The starting design is an 86-residue minibinder that sits against Outer arm dynein light chain 1 from Trifolieae, using its first helix, a loop and its third strand. The target sequence shown may be a single domain of that protein.

Target: MSNIIGDLREKAKVRVTGTVTGGTDGSSRVQWYKSYLSTLDENNLAALSTSTAVAKAFRIPPGAIGCYIVAKFTPMSPDGRSGEPTFVISDRTIECREG

Starting design: MRTYRIEATEIKSGRTMILDAPITDDMMESLLYQLAAGDEDPVAVAFEDPARGRTYELITRGGRLYARRVDPKDRRLYRARIIGVQ

Modelled complex:
Amino acid sequence: MSNIIGDLREKAKVRVTGTVTGGTDGSSRVQWYKSYLSTLDENNLAALSTSTAVAKAFRIPPGAIGCYIVAKFTPMSPDGRSGEPTFVISDRTIECREG
Amino acid sequence: MRTYRIEATEIKSGRTMILDAPITDDMMESLLYQLAAGDEDPVAVAFEDPARGRTYELITRGGRLYARRVDPKDRRLYRARIIGVQ
């Protein structure tokens, strides 16, 4: 069970929740994407990263403005086996940061 | 998708290798933005070097670019520099 938290603006940092409470730091992985659609459709995801530890924040790049942010969470057991990935999508598009 | 040429210098030994890194435009834009932002939170972009048949990742942290092999048994860390694009 995961959610994206943080400011949905360019240059702001976001992270995936729920994974920090249940896992060890650095075991589970997150991959970030942008989507032009408000619903999850894996054919419409453009990757913005590959893997990072789920405890780490991701700074939203300018290329995501007008897109939804999507996180793919992959749980990892202590023995290195991966579980079923979970996708979460932001509830609104990324706004331009007034600067 | 473009192929970037990466100069990777192992921090402990000073030995250098050149990697060919096919990376999508979206991922490279994201990586360069994270690099310029200088955040301590790392972001990684993985690629397979076709000449070696091995997977590496570029990692940003603190305004610096690193590389390492995606292999739990290989802990070597490289300082990385993008030196070209094809």

None of these binders was made or tested, so all structures and outcomes are computed predictions.

Along the binder's helix, D26 forms a salt bridge with target K34, S30 and Q34 hydrogen-bond to the target backbone, and Y33 rests against target P61 and P62. In the loop, D39 and D41 pair with target R59 and K13, respectively. On the strand, A44 bonds backbone to backbone with target T50. Each step mutates the best design so far, and residues belong to the binder unless marked as the target's.

What does Y33I+A37K do to the helix? Y33 lies against target K11, R59, P61 and P62, while A37 only grazes target R59.

Result: The pair is strongly disfavored by the calculation and yields no reliable pose. Losing the ring or adding a positive charge near target R59 could each be responsible.

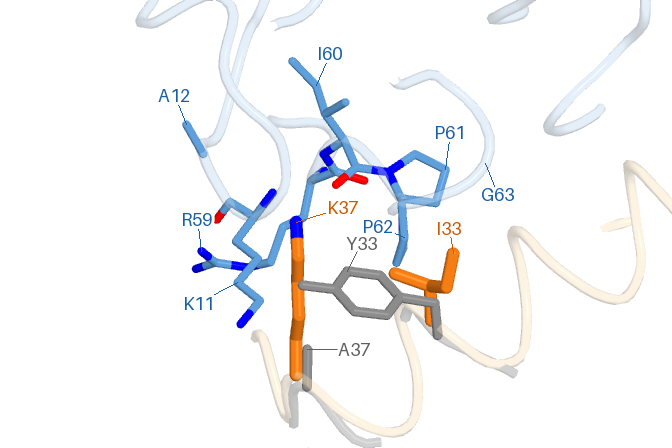
Y33I+A37K overlaid on the earlier pose near target K11, R59, P61 and P62, with old side chains gray, new ones orange and target residues blue. Here and below, any dashes link polar atoms that lie close in one sampled model; the description keeps to bonds found in a majority of the models.

How does A44H fare on the strand, where alanine hydrogen-bonds through its backbone to target T50?

Result: It scores below the starting design. The bonding to target T50 survives, but D41 loses its contact with target A57, so histidine may disturb how the nearby loop sits.

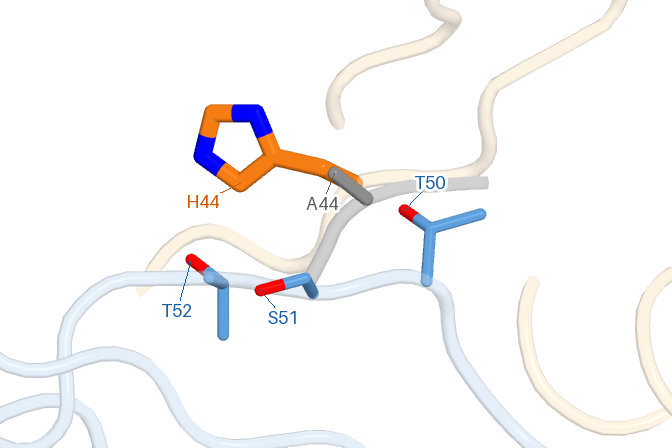
A44H beside target T50, S51 and T52.

What about D39I+A44N? D39 leans on target R59 and pairs with its charge, and A44 makes the backbone link to target T50.

Result: This variant is predicted to bind much more weakly and cannot be placed with confidence. Isoleucine cannot form a salt bridge, a plausible cost, though the asparagine may also contribute.

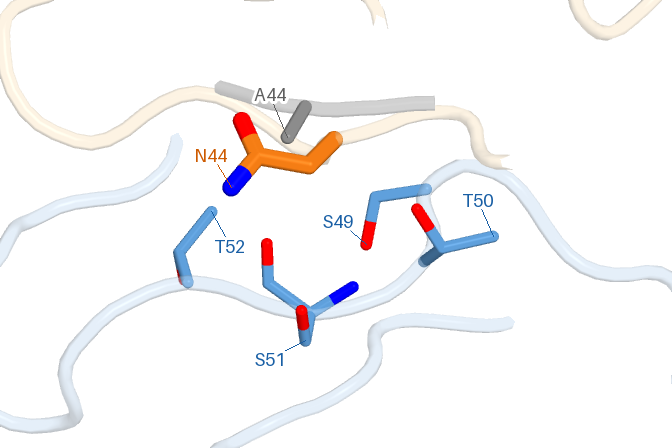
A44N overlaid on the earlier pose, with target S49 through T52.

What happens with Q34R, where the helix glutamine touches target R59 and hydrogen-bonds to its backbone?

Result: Q34R scores far below the starting design, with no dependable binding geometry. Repulsion between the new arginine and target R59 is a likely cause.

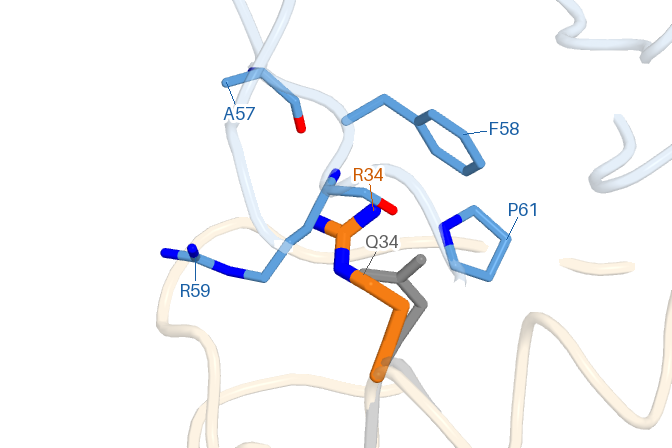
Q34R overlaid on the earlier pose, near target F58, R59 and P61.

Does A37S matter, at a helix position that only brushes target R59?

Result: Predicted binding is about the same, and the mutation is not kept. Serine still just skims target R59. D39 gains a salt bridge with target K13 while Q34 loses its hold on target R59, changes that may offset each other.

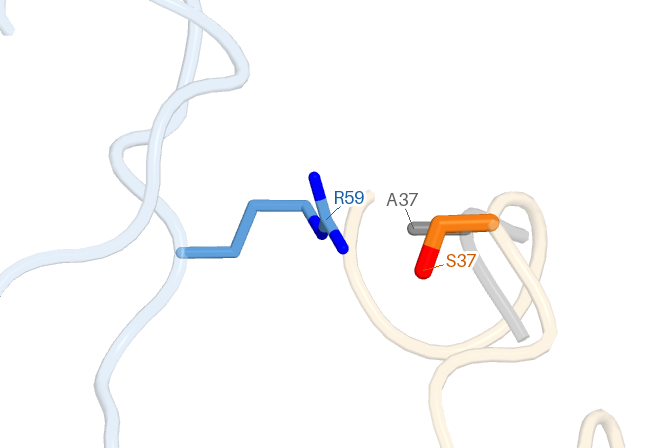
A37S next to target R59.

What does Q34W do, putting a large ring in place of the glutamine that bonds to the backbone of target R59?

Result: It scores level with the starting design, so Q34 stays. Tryptophan also makes the backbone hydrogen bond and lies against target S49, F58 and P61. There appears to be room here, suggesting that arginine's problem is charge more than size.

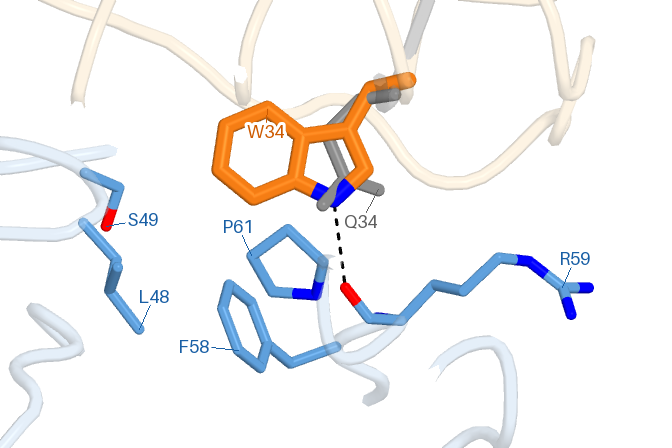
Q34W among target L48, S49, F58, R59 and P61.

How does A46K turn out, where a small strand residue rests on target T50?

Result: The calculation strongly disfavors it and finds no convincing pose. A long, charged side chain may be hard to fit where a methyl group meets the target.

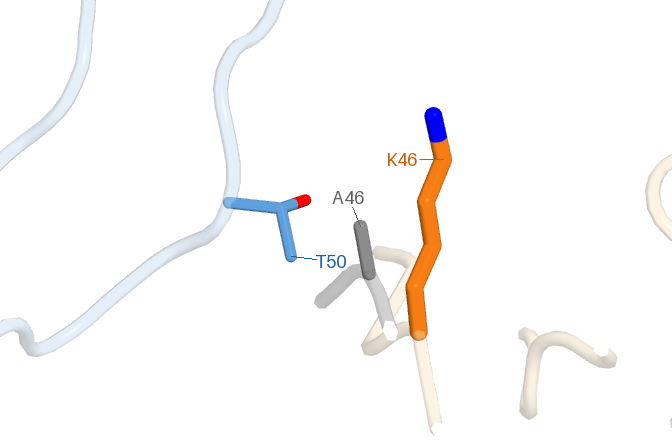
A46K beside target T50.

What follows from D26N, which neutralizes the helix residue paired with target K34?

Result: Predicted binding hardly moves, and D26 stays. Asparagine hydrogen-bonds to target K34, and contacts appear elsewhere, including Y33 with target I60. A neutral polar partner seems sufficient here.

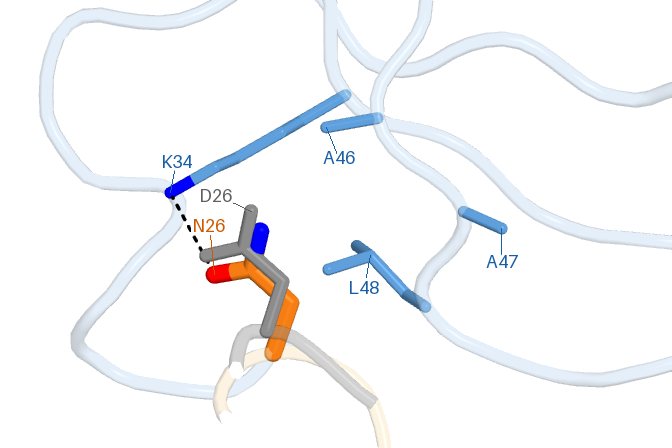
D26N with target K34, A46, A47 and L48.

What is the effect of E29Q+D41K? On the helix, E29 scarcely reaches target G63, while D41 pairs with target K13 and touches target A57.

Result: The variant scores far below the starting design, and its placement is uncertain. Reversing a charge beside target K13 is a reasonable suspect, but the two mutations are not separated.

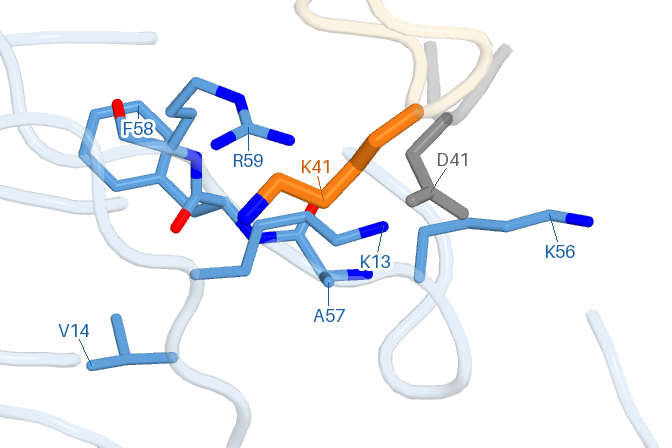
D41K overlaid on the earlier pose, near target K13, K56, A57 and R59.

What comes of Y33K+D39N? It replaces the ring lying on target K11, R59, P61 and P62, along with the acid paired with target R59.

Result: Much weaker binding is predicted, without a trustworthy pose. Together the mutations remove an aromatic surface and make the binder more positive opposite basic residues, and either could hurt.

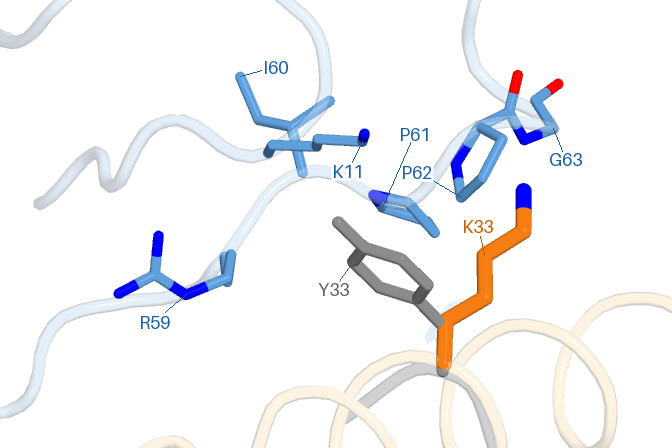
Y33K overlaid on the earlier pose, near target K11, R59, P61 and P62.

How about E29R+D39E, which reverses the charge at the fringe of target G63 and lengthens the acid facing target R59?

Result: This combination is heavily disfavored, and no clear binding mode emerges. Arginine may be unwelcome near this basic surface, or glutamate may have the wrong reach for the salt bridge.

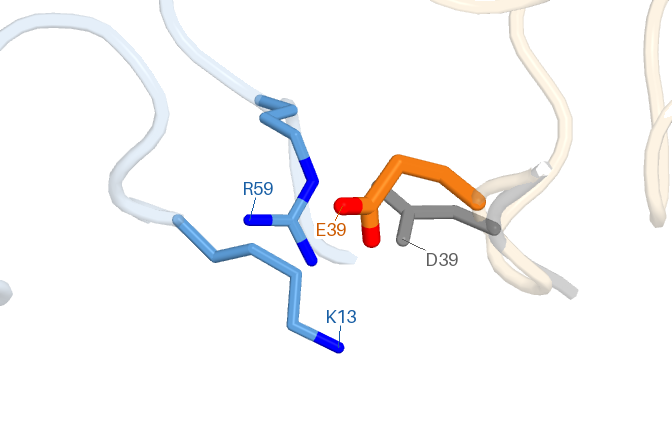
D39E overlaid on the earlier pose, with target K13 and R59.

Where does E29K+Y33W land? E29 makes glancing contact with target G63, and Y33 covers the neighboring target prolines, K11 and R59.

Result: It scores far below the starting design and has no reliable pose. The larger ring might not fit, but the charge reversal could equally be to blame.

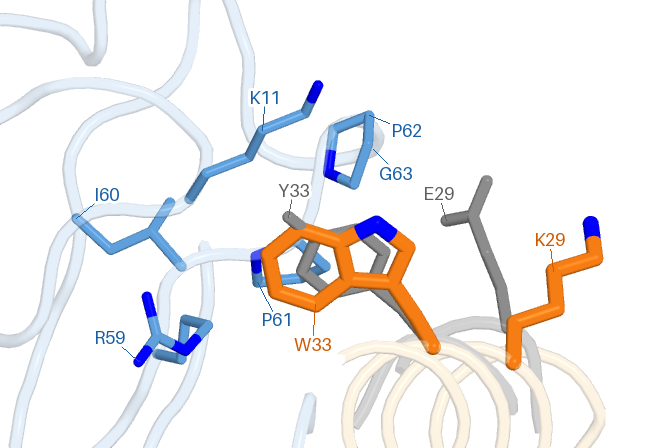
E29K+Y33W near target K11 and R59 through G63.

What does E29V+D41M do? Hydrophobic residues replace the acid skimming target G63 and the acid touching target K13 and A57.

Result: The calculation strongly disfavors the pair and leaves its position unresolved. Losing negative charge may be costly against this face of the target, though neither mutation is tried alone.

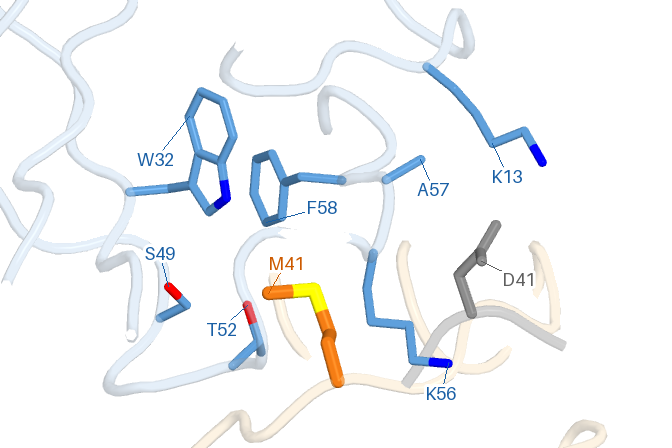
D41M overlaid on the earlier pose, near target K13, K56, A57 and F58.

What changes with Y33F, which removes only the hydroxyl from the ring against target K11, R59, P61 and P62?

Result: Y33F is predicted to bind more tightly and becomes the best design so far. Phenylalanine keeps those neighbors and adds target I60. The less polar ring probably settles more comfortably against the prolines and the hydrocarbon stems of the basic side chains.

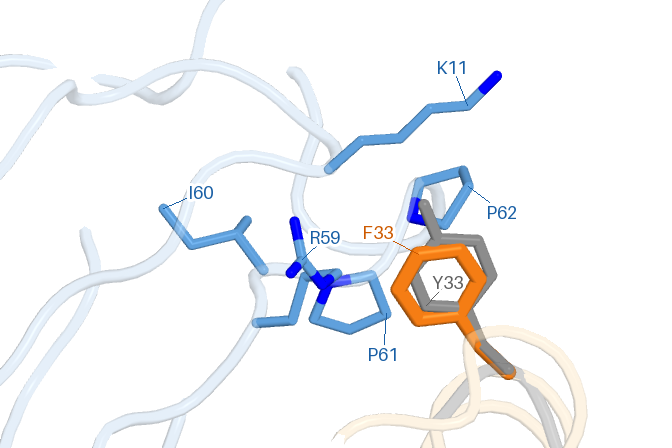
Y33F against target K11 and R59 through P62.

With F33 in place, how does A44H behave at the backbone link to target T50?

Result: It scores below the best design so far. The link again persists, but this time V43 loses contact with target F58. Histidine seems to unsettle nearby packing in both backgrounds.

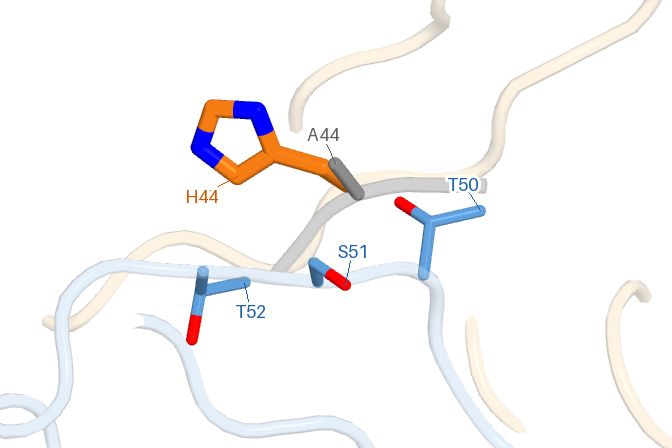
A44H alongside target T50, S51 and T52.

And A44M, replacing that same alanine bonded to target T50?

Result: Methionine is favored by the calculation and is carried forward with Y33F. Its backbone bonds to target S51 as well as T50, and V43 gains contact with target T52, while P42 leaves target K56. A flexible, nonpolar side chain may let the strands pair more readily than histidine's rigid ring does.

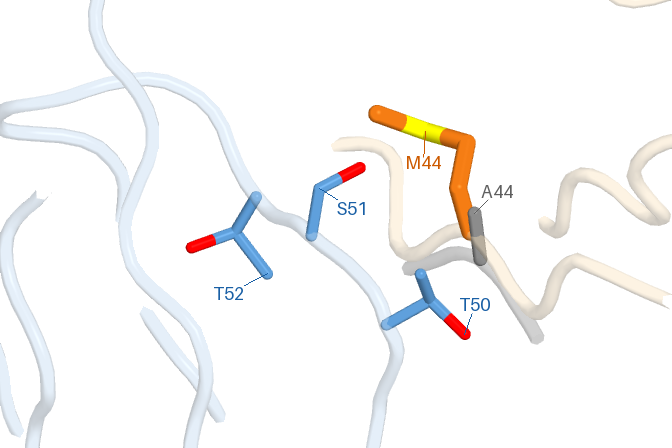
A44M alongside target T50, S51 and T52.

What does P42F do in the loop, where proline now only brushes target T52?

Result: Predicted binding is far weaker, with no dependable pose. Proline may matter for holding the loop's shape, or phenylalanine may simply be too bulky.

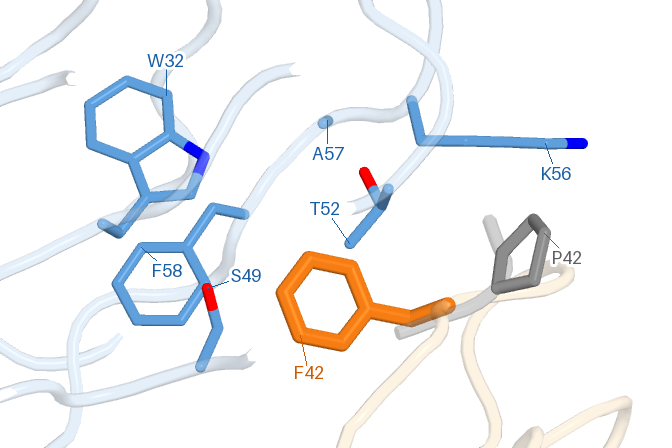
P42F overlaid on the earlier pose, near target W32, T52, K56 and F58.

How does M27A+S30N play out on the helix? M27 lies against target A47 and S49, while S30 touches target L48 and hydrogen-bonds to its backbone.

Result: The pair scores above the best design so far and is kept. A27 only grazes target A47 and L48. N30 retains serine's interactions, adds a hydrogen bond to target S49 and reaches target P61. Elsewhere, M44 and E57 engage target R29 and V45 meets target S49, while V43's packing and M44's backbone bond to target S51 are lost. Asparagine's reach and alanine's smaller size may together reseat the binder, so neither gets sole credit.

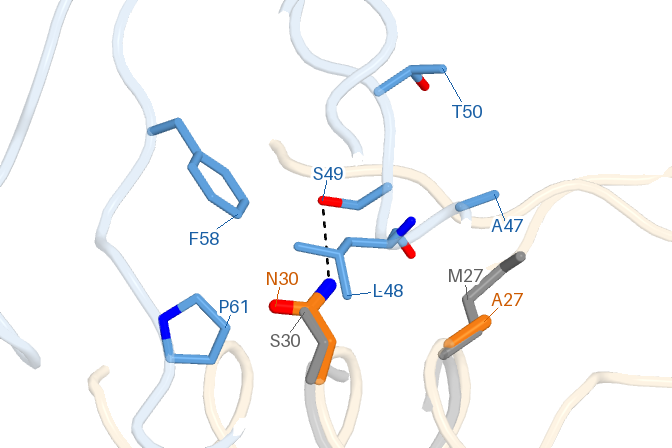
M27A+S30N near target A47, L48, S49 and P61.

What about D41E, lengthening a loop acid that now rests on target A55?

Result: The calculation has no real preference, and D41 stays. Glutamate keeps that contact and forms a salt bridge with target K13, so the contacts alone do not explain the tie.

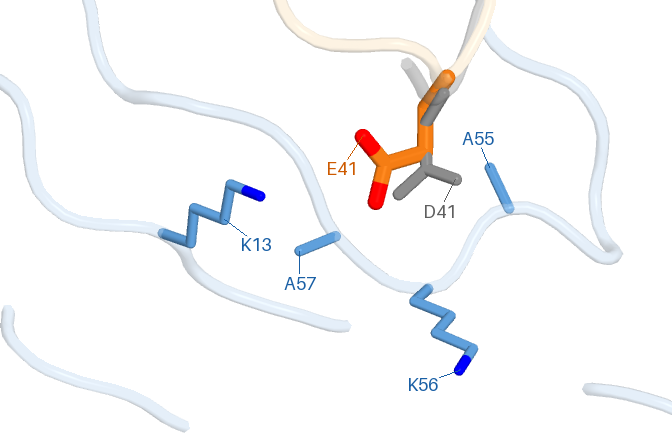
D41E with target K13, A55, K56 and A57.

The best design overall carries M27A+S30N+Y33F+A44M. It scores far above the starting design, and its interface is predicted with confidence.

Final design: MRTYRIEATEIKSGRTMILDAPITDDAMENLLFQLAAGDEDPVMVAFEDPARGRTYELITRGGRLYARRVDPKDRRLYRARIIGVQ

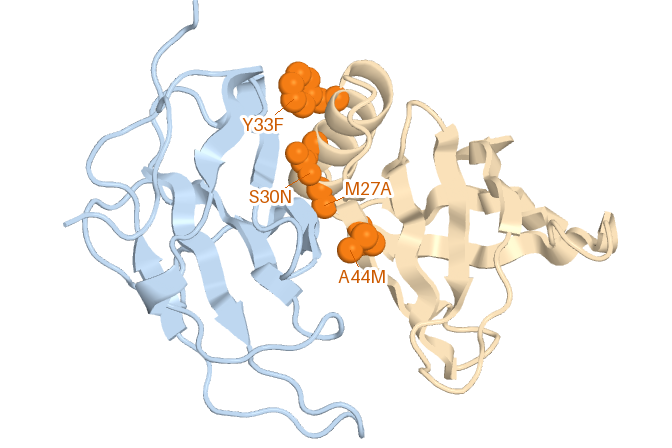
The final complex, with the target pale blue, the binder pale orange and the side chains changed by M27A+S30N+Y33F+A44M as orange spheres.

Against this target, the predictions favor a helix with phenylalanine at position 33, covering target K11 and R59 through P62. They also favor asparagine at 30, bonding to target L48 and S49, in combination with alanine at 27. Position 34 accepts glutamine or tryptophan, either of which can bond to the backbone of target R59, and position 26 accepts aspartate or asparagine opposite target K34.

On the strand, the preference is for backbone pairing with target T50, with methionine at 44 and alanine kept at 46, while E57 on the next strand meets target R29. The favored loop retains P42, an aspartate at 39 facing target R59, and either acid at 41.

The single mutations the predictions argue against are Q34R, P42F, A44H and A46K. Every variant that adds lysine or arginine is strongly disfavored, as is every one that removes the acid at 29, 39 or 41. Most of that evidence comes from paired mutations, but it points toward keeping those acids and avoiding new positive charge on the binding face.